# Nanobody mutations against a CopG family transcriptional regulator

The target is a bacterial CopG family transcriptional regulator.

Target sequence: MREPKVTVKIPRPLYRKIQQVVEDSGFNSPTDFIVYVLRDLMGEADEEKKPEFTQDELDDVKRKLKNLGYL

Starting nanobody sequence: QVQLVESGGGLVQAGDSLRLACAASGINFLVNAMGWFRQAPGKEREYIARIKLIVGNTYYADSVKGRYTISRDNAKNTAYLQMNSLKPEDTANYYCAAAELLSGYTRVPDYAYWGQGTQVTVSS

This is the structural model for those sequences.
Amino acid sequence: MREPKVTVKIPRPLYRKIQQVVEDSGFNSPTDFIVYVLRDLMGEADEEKKPEFTQDELDDVKRKLKNLGYL
Amino acid sequence: QVQLVESGGGLVQAGDSLRLACAASGINFLVNAMGWFRQAPGKEREYIARIKLIVGNTYYADSVKGRYTISRDNAKNTAYLQMNSLKPEDTANYYCAAAELLSGYTRVPDYAYWGQGTQVTVSS
């Protein structure tokens, strides 16, 4: 049984920056990126499984975030 | 800039305990974990443990599980490694490291920031 998802609101300017970050990345959507980052922060990313994304892809995303002033 | 300074190393007897500290400064919100690695003479740097900075979850390499405990004092930006039941095989240079978010957290390349290391020598 799948628990229902919840909705959160984020400012539009932030969402647009997230769209820029995920463009031409391995992420399918801003939502997938947001969920991935939150799972990583909350300790839910599990080292026992094969990574969904290469480190090069993650490094590119981190570089984009730094350029936008979030990191 | 992120700076990490280890302390607490020294010479101890087998069976002793020792507590290492890693004082961090310049930590930004991108940094998601602090960890400890060690390097014995002639060996590669080995992952030991890490702590996630927001949620406080801790993780350990099998080689030290049950004997080492990682913890953190958020107020002081300091991570600790409590090492119990030390063995001569634990002799190594111990490094504190910090990883940015979206990293694997268990390999040397996953950690962007490194301390200078502190020597732990365990005699029989």

All structures and changes in binding described here are computed predictions, and none has been checked by experiment.

## CDR2, CDR3 and the target's acidic patch

Step 1, Asn57Arg + Tyr59Phe + Gly104Asn, is predicted to be advantageous and becomes the parent sequence. In the binder's CDR2, Asn57 only grazes the target, whereas Arg57 forms a salt bridge with target Glu47 and a hydrogen bond to the Gly43 backbone. Phe59 gives up the tyrosine's bond to that backbone and lies against target Asp46 and Glu47. In CDR3, Asn104 gains hydrogen bonds to target Gln55. Positive charge plausibly suits this acidic surface, but the three mutations share the credit.

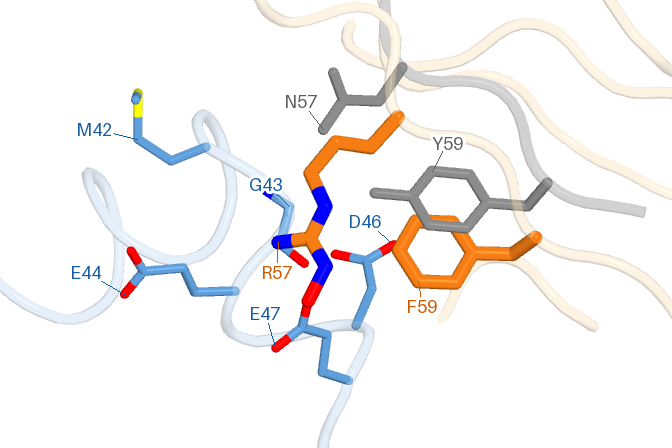
Asn57Arg and Tyr59Phe near target Gly43, Asp46 and Glu47, with old side chains in gray, new ones in orange and target residues in blue. These views use one predicted model apiece and draw its polar contacts as dashes; the description keeps to bonds found in a majority of the models.

## CDR1 and the target's C-terminal end

Step 2, Leu30His + Ala112Asp, is superior by the score, and both mutations are carried forward. His30 rests on target Leu71 as the leucine does. Asp112 brushes target Lys62, where alanine has no lasting contact, and binder Asn104 now also touches target Pro51. Attraction to the lysine may help, though these small changes do not clearly explain the gain.

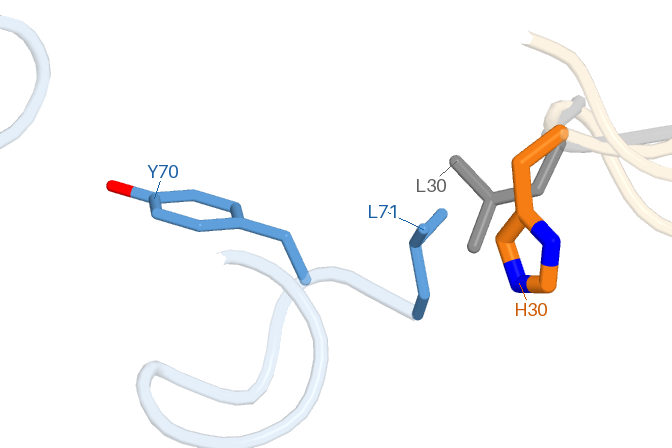
Leu30His beside target Tyr70 and Leu71.

## CDR2 along target Leu41 to Glu47

In step 3, Ile54Val + Arg57Gln is far inferior by the score, so the parent sequence stays. Val54 still contacts target Leu41. Gln57 bonds to the target's Gly43 backbone but, being neutral, cannot replace the salt bridge to Glu47. Binder Arg50 and Lys52 also lose contacts with target Asp46. Weaker charge pairing is a likely cause.

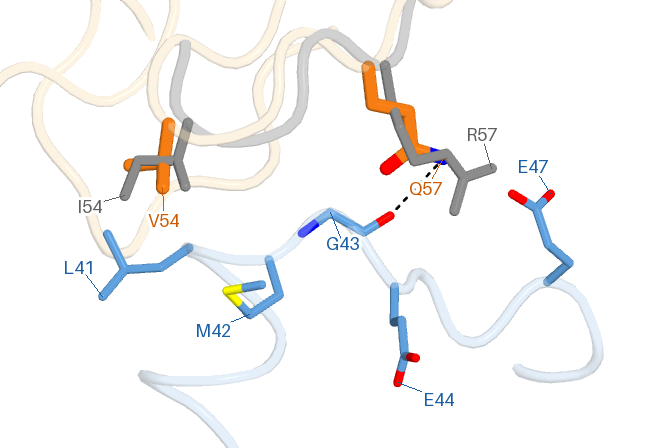
Arg57Gln and Ile54Val with target Leu41, Gly43 and Glu47.

## CDR3 and neighboring loops at the target's helices

Step 4 introduces Leu102Val, which is predicted to be severely damaging and is dropped. Leu102 nestles among target Phe33, Tyr36, Val37 and Lys62. Valine keeps the backbone hydrogen bond to target Asp40 but loses that packing. The shorter, beta-branched side chain probably cannot reach far enough into this largely hydrophobic site.

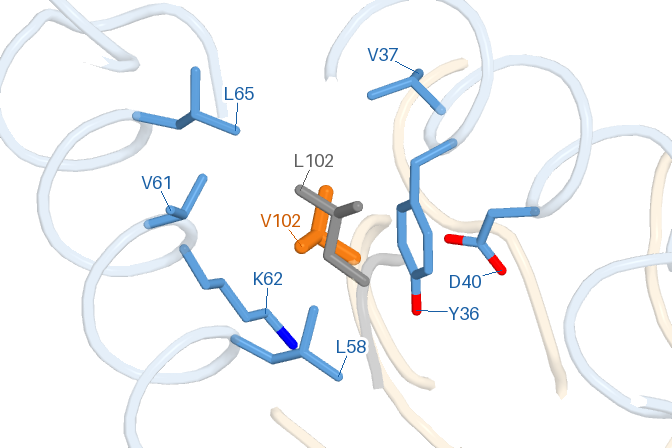
Leu102Val among target Tyr36, Val37, Asp40 and Lys62.

Ser103Pro, in step 5, is far inferior to the parent sequence by the score. Ser103 hydrogen-bonds to target Lys62, while the proline variant cannot be placed reliably on the target. Proline removes the hydroxyl and restricts the backbone directly beside binder Leu102, and either effect could be responsible.

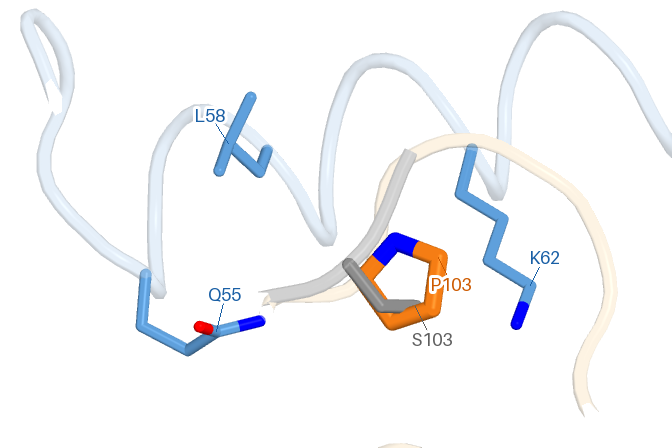
Ser103Pro near target Gln55, Leu58 and Lys62.

Step 6 pairs Asn104Gly + Tyr105Arg, a combination predicted to be highly damaging and not kept. Glycine gives up the asparagine's contact with target Pro51 and its hydrogen bonds to Gln55 and the Phe53 backbone. Tyr105 lies on target Asp40 and bonds to it, whereas Arg105 forms salt bridges with Asp40 and Asp46 and a hydrogen bond to Tyr36. The new charge pairs apparently fail to offset the losses, which include binder Leu102's contact with target Phe33.

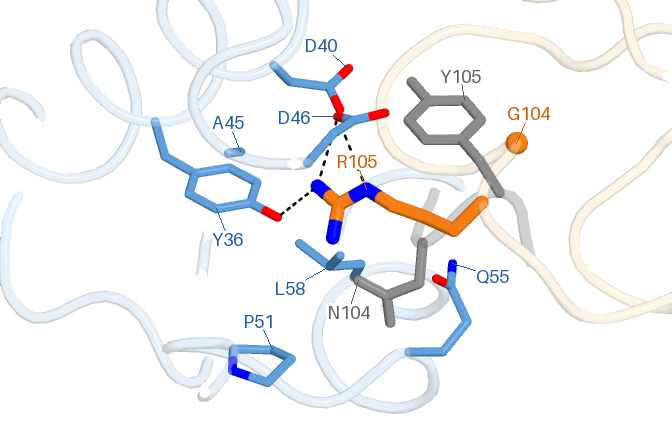
Tyr105Arg and Asn104Gly with target Tyr36, Asp40, Asp46, Pro51 and Gln55.

With Lys52Arg + Phe59Tyr + Leu102Gly, step 7 is far inferior by the score and is set aside. In the parent sequence, Lys52 pairs with target Asp40 and Asp46, and Phe59 covers target Asp46 and Glu47. The variant yields no dependable binding geometry. Given step 4, removing the Leu102 side chain is a likely contributor.

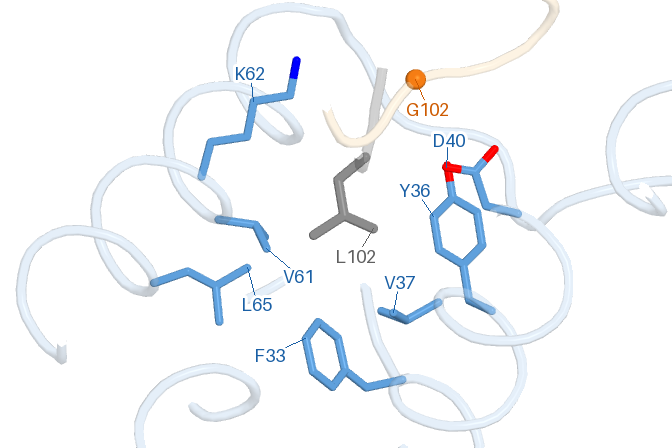
Leu102Gly with target Phe33, Tyr36, Val37 and Lys62.

Step 8, Arg107Lys, is predicted to be advantageous and joins the parent sequence. Arg107 leans on target Gln55, whereas Lys107 makes no persistent contact with the target. Binder Asn104 also loses its side-chain hydrogen bond to Gln55, keeping the one from its backbone. The contacts do not explain this improvement.

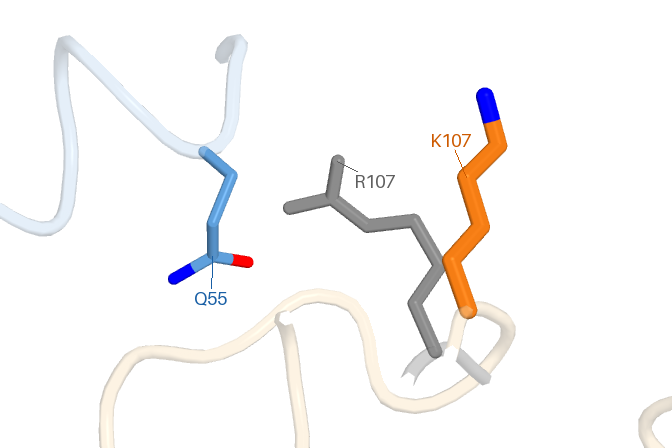
Arg107Lys beside target Gln55.

In step 9, Leu101Glu + Asn104Tyr is predicted to be severely damaging and is discarded. Leu101 sits against target Leu41 and Leu71, and Asn104 fits alongside target Pro51, Phe53 and Gln55. The variant's placement is uncertain. A carboxylate between leucines would be costly to bury, and a bulky ring may disrupt the asparagine's hydrogen bonding, but these effects cannot be separated.

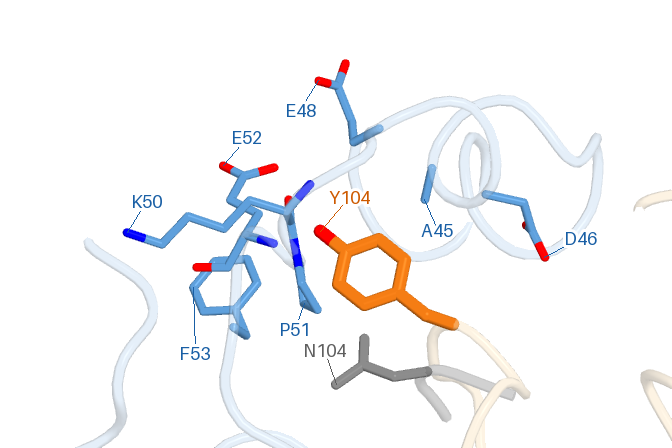
Asn104Tyr, laid onto the earlier design's pose, near target Asp46, Pro51 and Phe53.

## Around target Asp40, Asp46 and Glu47

Step 10, Arg50Lys + Phe59Val + Asp110Leu, is far inferior to the parent sequence by the score. Arg50 forms a salt bridge with target Asp46, Phe59 lies over the same acidic patch, and Asp110 touches target Gln55. No trustworthy complex emerges for the variant. Lysine preserves the charge at position 50, so lost arginine geometry or either of the other mutations may be at fault.

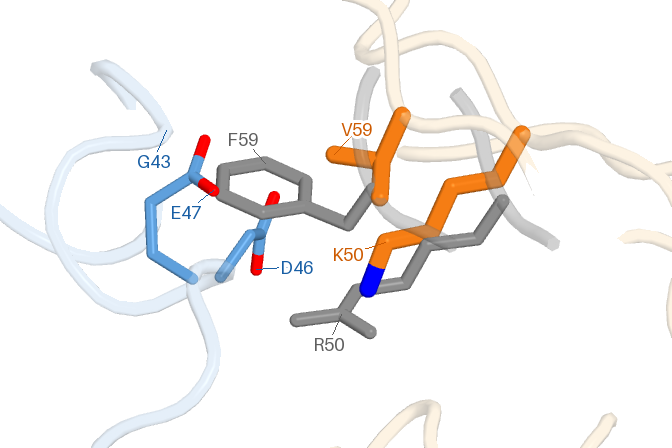
Phe59Val and Arg50Lys with target Gly43, Asp46 and Glu47.

Arg50Glu + Lys52Gln + Asn104Ala, in step 11, is predicted to be highly damaging and is not retained. It removes the positive charges paired with target Asp46, adds a negative one, and deletes the amide beside target Phe53. Its contacts cannot be read with confidence, but a charge mismatch is a reasonable inference.

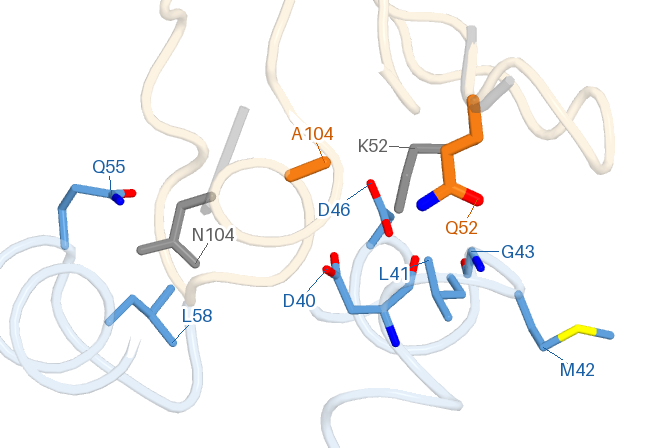
Asn104Ala and Lys52Gln, laid onto the earlier design's pose, with target Asp40, Asp46 and Gln55.

Step 12 restores two starting residues through His30Leu + Phe59Tyr and is far inferior by the score, leaving the parent sequence unchanged. Leu30 still touches target Leu71 but lacks the hydrogen bond that His30 now makes to the target's Tyr70 backbone. Tyr59 trades packing against target Asp46 and Glu47 for a bond to the Gly43 backbone, and binder Arg50 and Lys52 no longer press against Asp46. The hydroxyl may draw the ring into a less useful position, although position 30 could matter too.

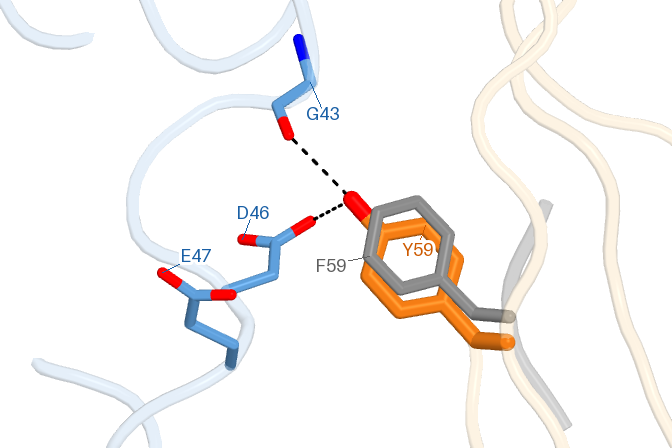
Phe59Tyr with target Gly43, Asp46 and Glu47.

Phe59Leu alone, in step 13, is predicted to be severely damaging and is dropped. Leucine keeps no stable contact with target Asp46 or Glu47, and a new salt bridge from binder Glu100 to target Lys66 does not compensate. Hydrophobicity alone therefore seems insufficient, and the reach and flat face of the phenyl ring probably matter.

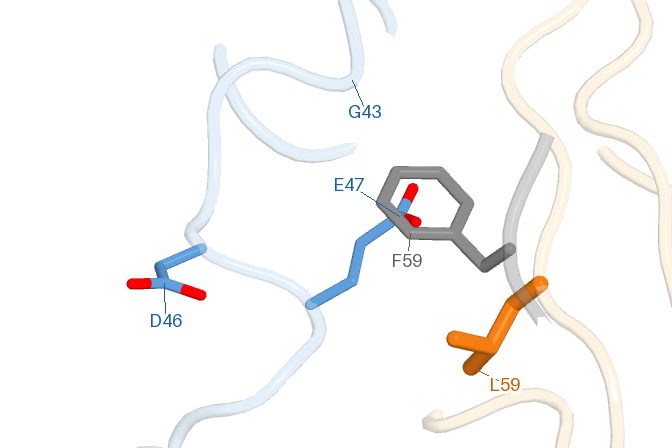
Phe59Leu with target Gly43, Asp46 and Glu47.

Step 14, Asn32Met + Leu102Phe + Tyr105Leu, is far inferior to the parent sequence by the score. Binder Asn32 and Tyr105 both hydrogen-bond to target Asp40, which their nonpolar replacements are ill suited to do. Phenylalanine may also crowd the site that Leu102 fills. With no reliable model of the variant complex, both explanations remain tentative.

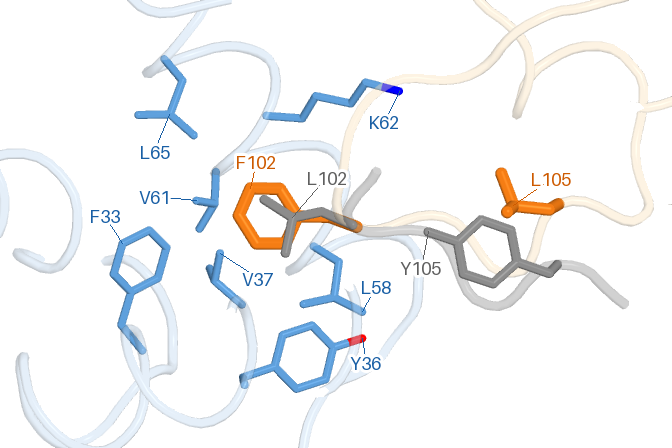
Leu102Phe and Tyr105Leu with target Phe33, Tyr36, Val37 and Lys62.

## Contacts flanking the hydrophobic site

In step 15, His30Phe + Ser103Gly is predicted to be highly damaging and is not kept. Phe30 lies against target Tyr70 and Leu71 without the histidine's hydrogen bond, and Gly103 loses the serine's bond to target Lys62. Binder Ile54 and Leu101 slip off target Leu41, and Leu102 off target Phe33. A more flexible CDR3 could contribute to this wider loosening.

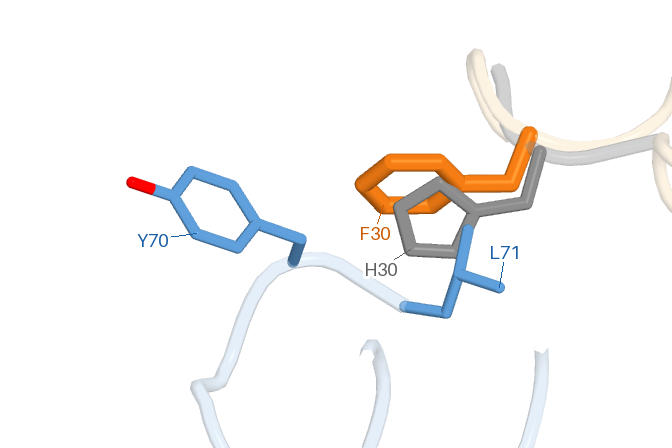
His30Phe beside target Tyr70 and Leu71.

Step 16 combines His30Leu + Val55Thr + Phe59Tyr and is far inferior to the parent sequence by the score. Thr55 keeps the valine's contact with target Met42 and adds a hydrogen bond to its backbone. However, Leu30 loses the bond to target Tyr70, Tyr59 only skims target Gly43 and Glu44, and the salt bridges from binder Arg50 to Asp46 and Lys52 to Asp40 disappear. Threonine does not rescue the pair from step 12.

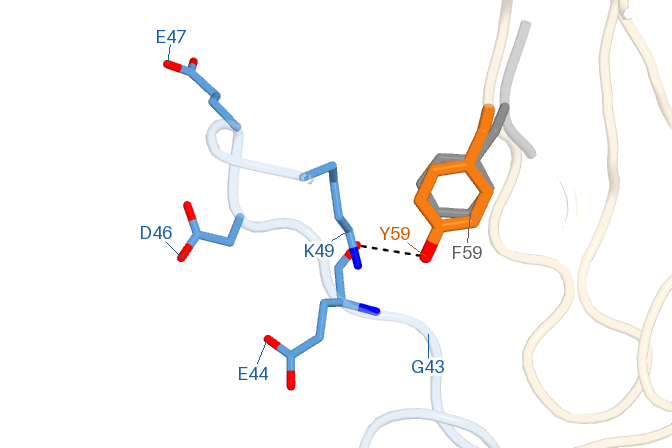
Phe59Tyr near target Gly43, Glu44, Asp46 and Glu47.

Phe59Tyr + Ser103Leu, in step 17, is predicted to be severely damaging and is discarded. The variant has no well-defined position on the target. Leucine cannot reproduce the serine's hydrogen bond to target Lys62, and tyrosine may again move off target Asp46 and Glu47.

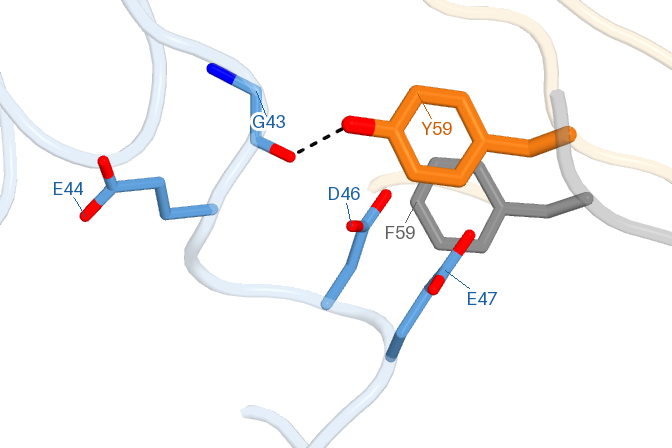
Phe59Tyr alongside target Gly43, Glu44, Asp46 and Glu47.

Step 18, Ile54Val alone, is predicted to be tolerated, scoring about level with the parent sequence, which keeps Ile54. The smaller valine only grazes target Leu41, and binder Leu101 loses its contact there. Close packing on Leu41 thus seems dispensable, which points to Arg57Gln as the likelier cause of the loss in step 3.

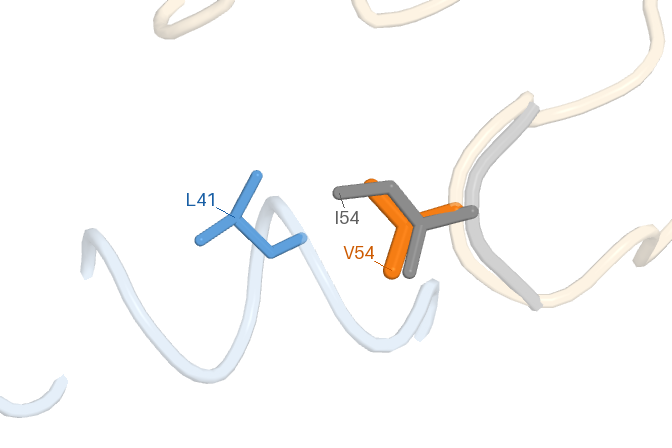
Ile54Val beside target Leu41.

In step 19, Arg50Ser + Asn104Glu is far inferior by the score and is not carried forward. Serine cannot form the arginine's salt bridge with target Asp46, and glutamate puts a longer, charged side chain where Asn104 bonds to the target's Phe53 backbone. The variant cannot be positioned with confidence, but both mutations make the binder more negative, which probably suits this acidic target poorly.

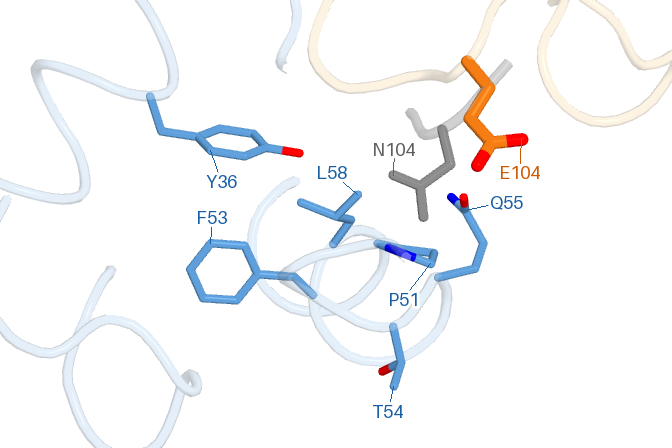
Asn104Glu near target Pro51, Phe53 and Gln55.

## The whole interface

The best design is the one from step 8, carrying Leu30His + Asn57Arg + Tyr59Phe + Gly104Asn + Arg107Lys + Ala112Asp. It is far superior to the starting nanobody by the score, and its interface is predicted with moderate confidence.

Final nanobody sequence: QVQLVESGGGLVQAGDSLRLACAASGINFHVNAMGWFRQAPGKEREYIARIKLIVGRTFYADSVKGRYTISRDNAKNTAYLQMNSLKPEDTANYYCAAAELLSNYTKVPDYDYWGQGTQVTVSS

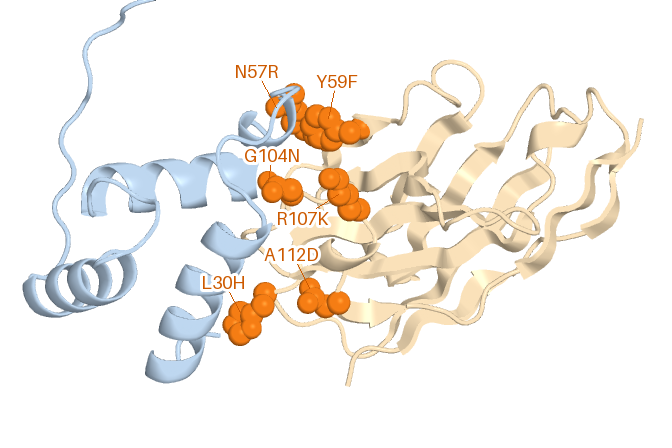
The final complex, with the target in pale blue, the binder in pale orange and side chains that differ from the start as orange spheres.

The clearest preferences come from single mutations. The predictions favor leucine at binder position 102, reaching target Phe33, Tyr36 and Val37, and phenylalanine at 59, lying over target Asp46 and Glu47. They also favor serine at 103, bonded to target Lys62, and lysine over arginine at 107, for no evident structural reason.

Combined mutations give less direct support for a basic CDR2, with Arg50, Lys52 and Arg57 facing target Asp40, Asp46 and Glu47. They likewise favor hydrogen-bonding side chains: Asn32 and Tyr105 at target Asp40, Asn104 along target Pro51 to Gln55, and His30 at the target's Tyr70 backbone. Position 54 accepts isoleucine or valine.

The predictions argue against shortening Leu102, putting proline at 103, replacing Phe59 even with leucine or tyrosine, and removing positive charge from CDR2. An added salt bridge or hydrogen bond is not expected to help when the surrounding packing is lost.